Engineer: The target is the bacterial UPF0102 protein DRQ17_01990, possibly just one domain of it: MVHAPYTGGHSDLSPKYRDIGEKTAVDFLLKKGYKILEKNFRFGKLEVDIIALKNDTIVFVEVKRREKSDFGSPEEFVDARKQRRVMKVAKFYMSRNGLFDTHHVRFDVISITGEEILHIEGAYREH

The starting design is a 65-residue minibinder: MSQAERFILVSAEIIDDPDLLEAFYRVFKELMKKAPESEKERILRLYREKLALIERKVEARARAQ

How does it sit?

Analyst: All structures and binding outcomes here are computed estimates, and none has been measured. The binder lays two helices around the target's Phe43, on a strand, and Phe92, on a helix. From the first, Phe7 touches both rings plus the target's Ser95 and Arg96, while Val10 and Ile14 lie along the target helix. From the second, Leu20, Ala23 and Val27 meet Phe43. The binder's Arg6, Asp16 and Glu30 form salt bridges with the target's Asp101, Lys88 and Arg96, respectively.

Engineer: The first trial is S11K. Suppose I say it would impair recognition of the target. True?

Analyst: True, predicted recognition is severely impaired. The binder's Ser11, in the first helix, only grazes the target's Phe92, and with lysine no reliable binding arrangement emerges. A long, charged side chain probably fits poorly beside that ring.

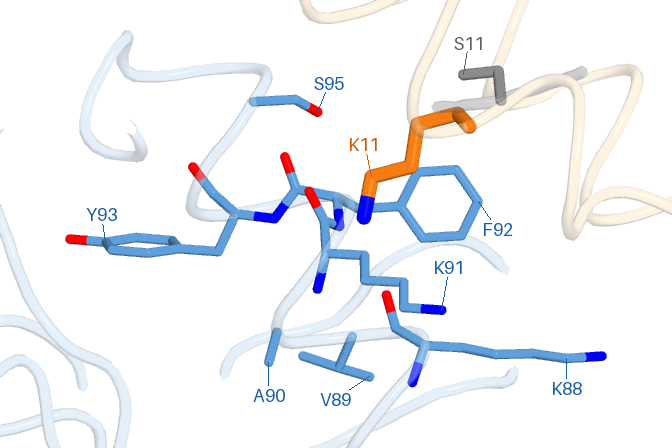
S11K laid onto the earlier design's pose near Lys88, Lys91 and Phe92, with the old side chain gray, the new one orange and target residues blue. Each close-up shows one of several predicted models, with close polar atoms joined by dashes; the text follows the consensus of the predictions, so the two can differ.

Engineer: Could L20S weaken the interaction?

Analyst: Yes, it likely weakens it greatly. The binder's Leu20 rests against the target's Phe43 and Leu46, whereas serine reaches only Phe43. Neighboring contacts rearrange too, with the binder's Phe7 losing Phe43. Serine seems too short to cover this hydrophobic patch.

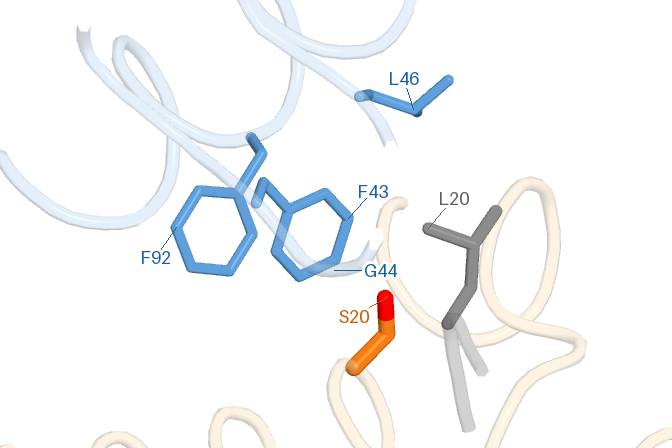
L20S with the target's Phe43 and Leu46.

Engineer: Does I14A increase binding, decrease it or leave it unchanged?

Analyst: Predicted binding increases, so this becomes the parent sequence, the best so far and the base for further mutations. The binder's Ile14 touches the target's Lys88, Lys91 and Phe92. Alanine gives up Lys91, keeps Phe92 and forms a backbone hydrogen bond to Lys88, although the binder's Phe7 loses Phe92. The smaller side chain may let the backbone approach more closely.

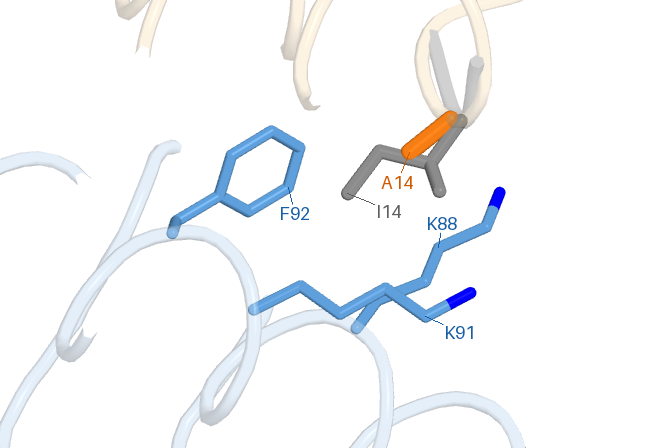
I14A with the target's Lys88, Lys91 and Phe92.

Engineer: Q3P, I15V and L20E together would impair recognition. True?

Analyst: Not true; recognition is predicted to improve, and all three enter the parent sequence. The binder's Glu20 keeps leucine's contacts with the target's Phe43 and Leu46 and adds a salt bridge to Lys88. Val15, in the loop, stays on the target's Phe92. Pro3 retains Gly98 but loses glutamine's contacts with Asn97 and Arg96, including a hydrogen bond. Elsewhere, the binder's Phe7 regains Phe92 and Leu31 meets Arg96. The salt bridge is a plausible contributor, but no mutation is isolated.

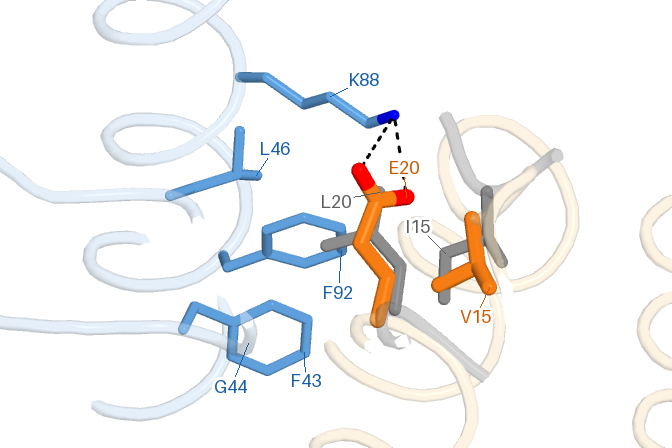
L20E and I15V with the target's Phe43, Leu46, Lys88 and Phe92.

Engineer: Could S11Y weaken the interaction?

Analyst: Yes, the predicted weakening is large. Tyrosine reaches the target's Phe43 and Phe92, far beyond serine's light touch, but the binder's Ala14 loses its hydrogen bond to Lys88 and Val15 leaves Phe92. As with lysine, extra bulk here appears to disturb the fit.

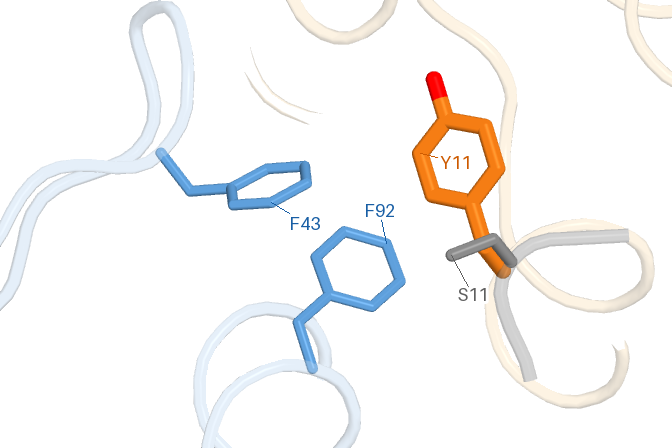
S11Y with the target's Phe43 and Phe92.

Engineer: How would you classify the effect of E20W on binding?

Analyst: Sharply decreased, in the prediction. The binder's Glu20 spans the target's Phe43, Leu46 and Lys88, while the tryptophan variant finds no dependable placement. Its ring cannot form the salt bridge and may be too large for the space.

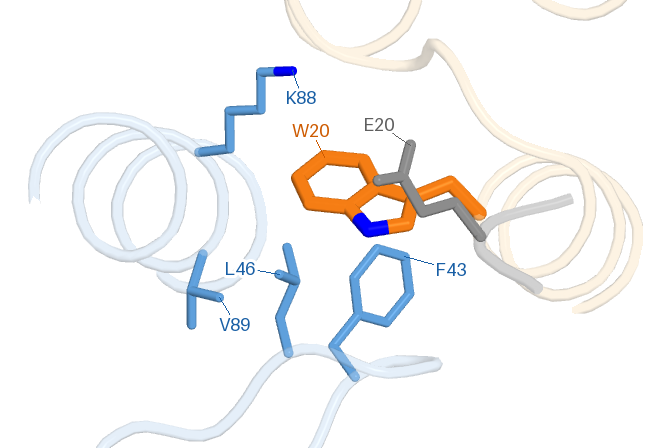
E20W with the target's Phe43, Leu46 and Lys88.

Engineer: My claim is that F7W impairs recognition. Is that true?

Analyst: True, it is predicted to suffer badly. Tryptophan touches the same target residues as phenylalanine: Phe43, Phe92, Ser95 and Arg96. However, the binder's Pro3 leaves Gly98, Val27 leaves Phe43, and Asp19 trades its hydrogen bond to the Lys45 backbone for a salt bridge. The larger ring may nudge both binder helices out of place.

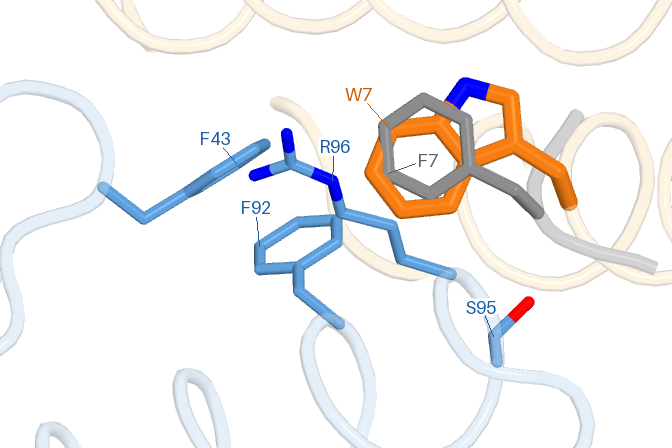
F7W with the target's Phe43, Phe92, Ser95 and Arg96.

Engineer: Could R6E weaken the interaction?

Analyst: Unlikely; it should stay similar, and the parent sequence keeps arginine. The binder's first helix loses its salt bridge to the target's Asp101, but glutamate still touches Ser95 and picks up Phe100. Tolerance of a charge reversal suggests that this bridge contributes little, or that the new packing compensates.

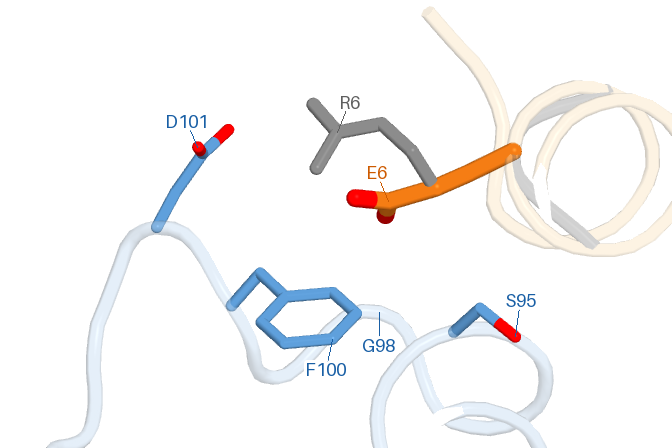
R6E with the target's Ser95, Phe100 and Asp101.

Engineer: Take R6N, D19Y and L31W together. Is binding increased, decreased or unchanged?

Analyst: Expected binding is greatly decreased. The binder's Asn6 loses the Asp101 bridge and only brushes the target's Ser95 and Phe100. Tyr19, in the second helix, stays against the target's Gly44 and Lys45 without aspartate's hydrogen bond. Trp31 hardly reaches Arg96, where leucine packed, and Val27 loses Phe43. The blame cannot be divided among the mutations.

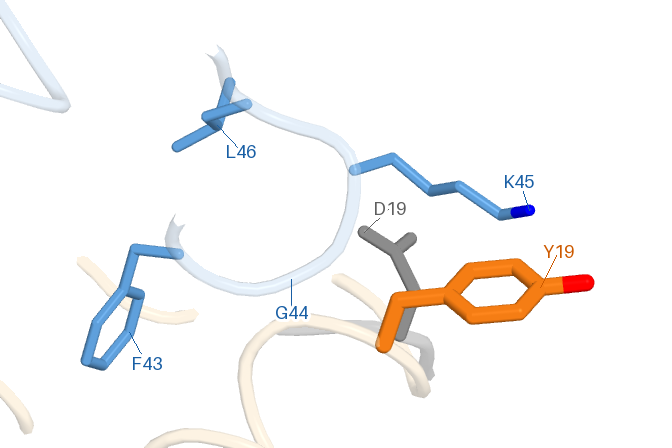
D19Y with the target's Gly44 and Lys45.

Engineer: P3T, D19Q and L31Q would impair recognition. True?

Analyst: Not true; predicted recognition holds steady, and the parent sequence stays. The binder's Thr3 touches the target's Gly98 as proline does. Gln19 keeps Gly44 and Lys45 without the hydrogen bond, while Gln31 replaces packing on Arg96 with a hydrogen bond to its backbone. The binder's Phe7 loses Phe92, and Val27 again loses Phe43. The losses shared with the previous trial therefore seem insufficient to explain that result.

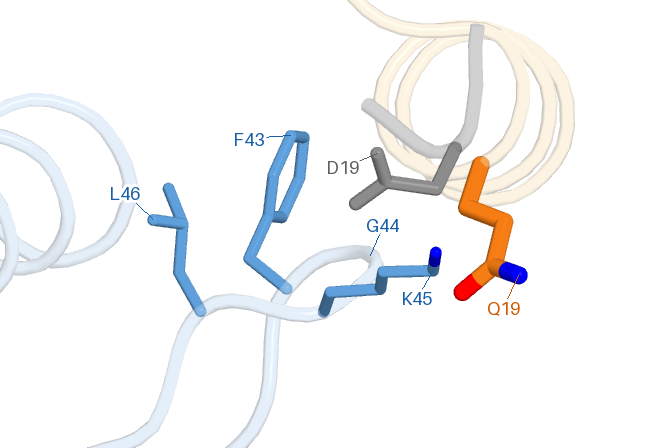
D19Q with the target's Gly44 and Lys45.

Engineer: Might E30A weaken the interaction?

Analyst: Probably not; it should be about the same, so alanine is not adopted. The binder's Glu30 forms a salt bridge with the target's Arg96, and alanine makes no lasting contact. Exposed charge pairs compete with water, which may explain why this one seems dispensable.

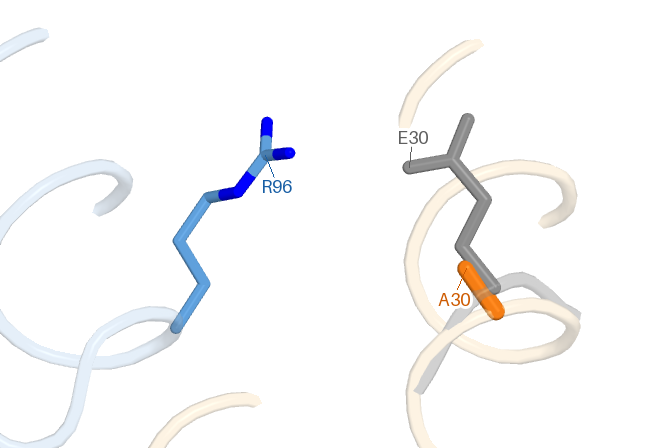
E30A with the target's Arg96.

Engineer: Where does F7M fall: binding increased, decreased or unchanged?

Analyst: Decreased, by a wide predicted margin. The binder's Phe7 sits among the target's Phe43, Phe92, Ser95 and Arg96, but methionine yields no convincing complex. It is hydrophobic yet flexible and lacks a flat ring. Together with tryptophan, this suggests that both shape and size matter here.

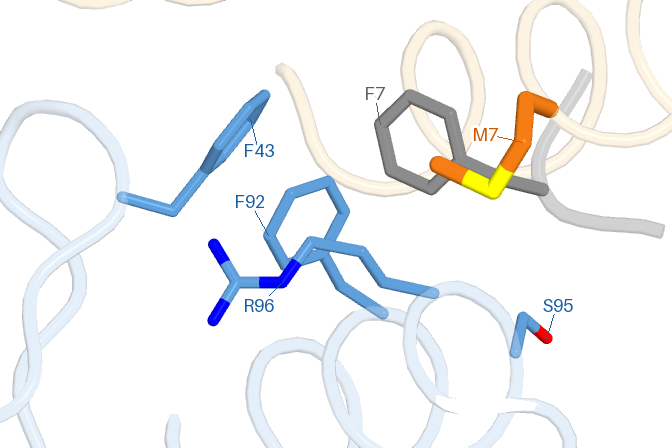
F7M with the target's Phe43, Phe92, Ser95 and Arg96.

Engineer: True or false: combining F7L, A14K and L31F impairs recognition?

Analyst: True, with a heavy predicted loss. No trustworthy arrangement remains, so the new contacts are unknown. The binder gives up its central ring, its small residue beside the target's Lys88 and Phe92, and its leucine on Arg96. Lys14 might be repelled by Lys88, but no single cause is established.

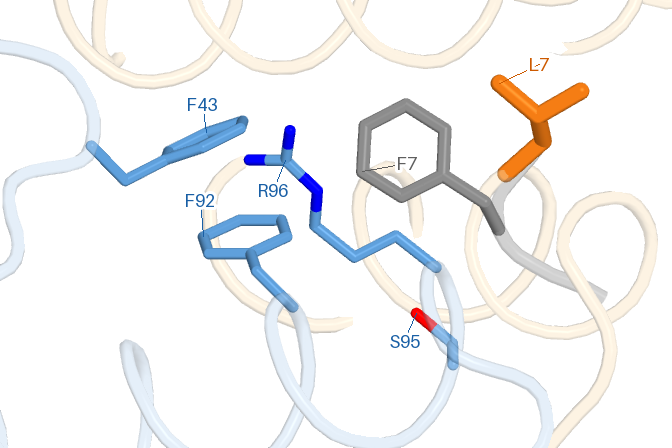
F7L laid onto the earlier design's pose near the target's Phe43, Phe92, Ser95 and Arg96.

Engineer: Could A23F weaken the interaction?

Analyst: Yes, it likely weakens it severely. The binder's Ala23 lies against the target's Phe43, and phenylalanine extends to Gly44 as well. Yet the binder's Val27 loses Phe43, Leu31 loses Arg96, and Asp19 swaps its Lys45 hydrogen bond for a salt bridge. The ring may prop the second helix away from the target.

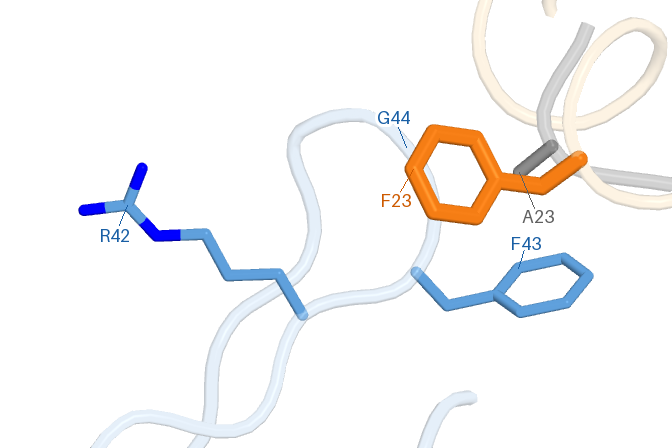
A23F with the target's Phe43 and Gly44.

Engineer: How do you classify E20N, V27T and E30L together?

Analyst: Predicted binding is strongly decreased. The binder's Asn20 keeps the target's Leu46 but loses Phe43 and the Lys88 bridge. Thr27 keeps Arg96 but also loses Phe43. Leu30 has no stable contact in place of the Arg96 bridge, and Asp19 loses its hydrogen bond. Since E30A is tolerated, the changes at 20 and 27 are the likelier causes, though neither is isolated.

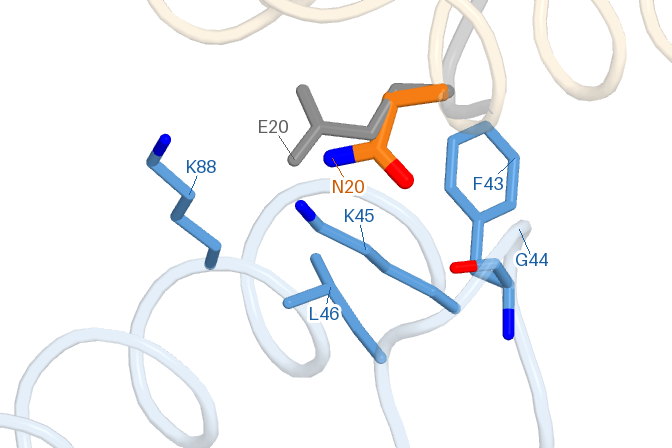
E20N with the target's Phe43, Leu46 and Lys88.

Engineer: F7R, A14L and E20W would impair recognition. Is that so?

Analyst: Yes, drastically in the prediction, with no credible placement of the binder. Arginine puts a positive charge where the binder's Phe7 meets the target's aromatic rings and Arg96. Leucine adds bulk beside the target's Lys88, and tryptophan removes the bridge to it. E20W alone is already very unfavorable, so the other mutations cannot be judged.

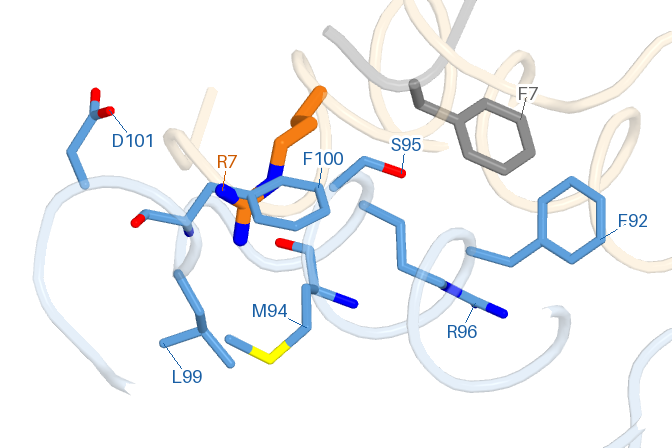
F7R laid onto the earlier design's pose near the target's Phe92, Ser95 and Arg96.

Engineer: Could V10R, A14M and F24Y weaken the interaction?

Analyst: Yes, they likely weaken it a great deal, and the binder shifts. Its Val10 lies on the target's Lys91 and Ser95, whereas Arg10 reaches Phe100 and bridges to Asp101. Met14 keeps alanine's contacts and adds Phe43 and Lys91. Position 24 skims Phe92 instead of Phe43. Meanwhile, the binder's Pro3 loses Gly98, Arg6 loses Ser95 and Phe7 loses Phe43. The new contacts seem to cost the original fit, though which mutation drives that is unclear.

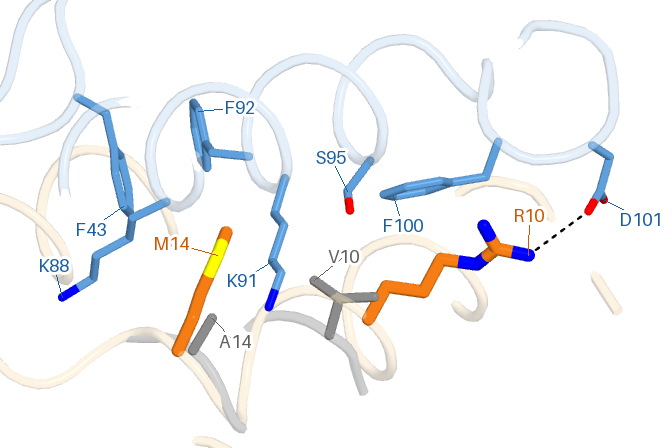
A14M and V10R, with the old binder laid onto the new pose, near the target's Phe43, Lys91, Phe92 and Asp101.

Engineer: With S11G, E37P and R42K, is binding increased, decreased or unchanged?

Analyst: Essentially unchanged in the prediction, so the parent sequence stands. The binder's Gly11 grazes the target's Phe92 as serine does, consistent with a preference for small residues. Positions 37 and 42, in the binder's third helix, make no persistent target contact before or after. The binder's Glu13 gains a bridge to the target's Lys91 without evident benefit.

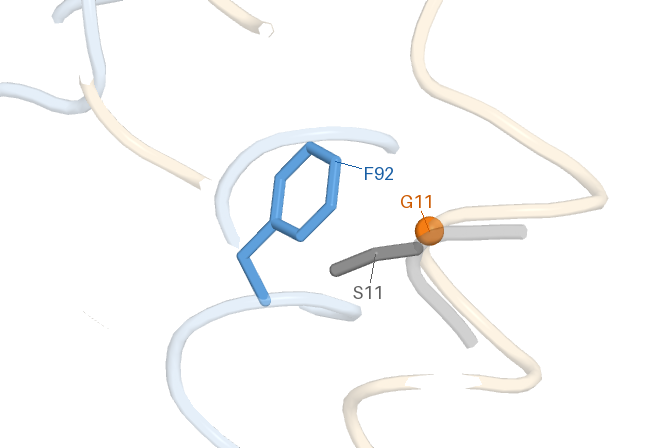
S11G with the target's Phe92.

Engineer: Suppose I say A23L, F24P and E30D impair recognition. True?

Analyst: True; the predicted impairment is large, and no well-defined complex emerges. The binder's Ala23 packs against the target's Phe43, Phe24 lightly touches it, and Glu30 pairs with Arg96. Leucine may crowd Phe43, proline may distort the second helix, and aspartate has less reach, but their effects cannot be separated.

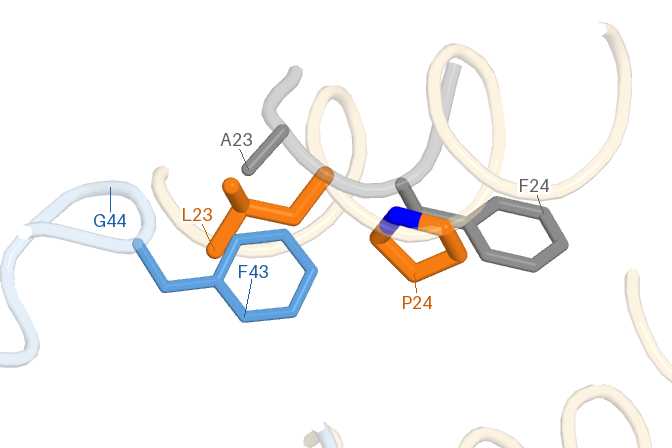
A23L and F24P with the target's Phe43 and Gly44.

Engineer: Which design is best overall?

Analyst: The one carrying I14A, Q3P, I15V and L20E. It is predicted to bind far better than the start, with a confidently modelled interface.

Its sequence is: MSPAERFILVSAEAVDDPDELEAFYRVFKELMKKAPESEKERILRLYREKLALIERKVEARARAQ

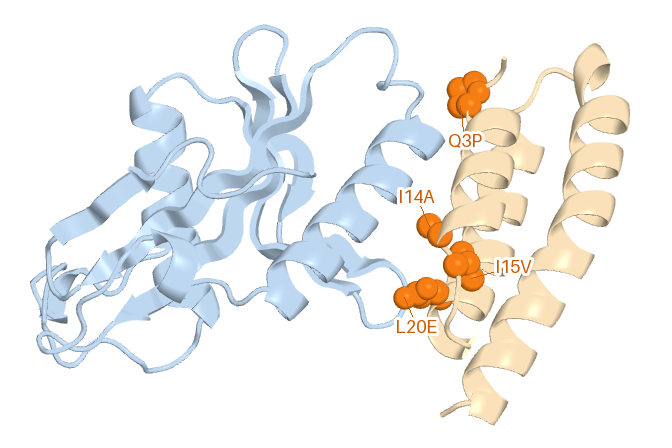
The whole final complex, with the target pale blue, the binder pale orange and side chains that differ from the start as orange spheres.

Engineer: What does this target want from a binder?

Analyst: The predictions favor a close fit around the target's Phe43 and Phe92. On the binder, that means phenylalanine at 7, small residues at 11 and 23, and alanine at 14, where the backbone bonds to the target's Lys88. Position 20 appears to need enough length to cover the target's Phe43 and Leu46; glutamate does so and also pairs with Lys88, though its gain comes alongside other mutations. Valines at 10, 15 and 27 complete the modelled packing, but their individual importance is untested. The binder's salt bridges at 6 and 30 each seem optional, and positions 3, 19 and 31 tolerate a combined change to moderate-sized polar residues.

The predictions argue against tryptophan or methionine at 7, bulk at 11 or 23, and serine or tryptophan at 20. A larger side chain that gains contacts of its own tends to do poorly here when its neighbors lose theirs.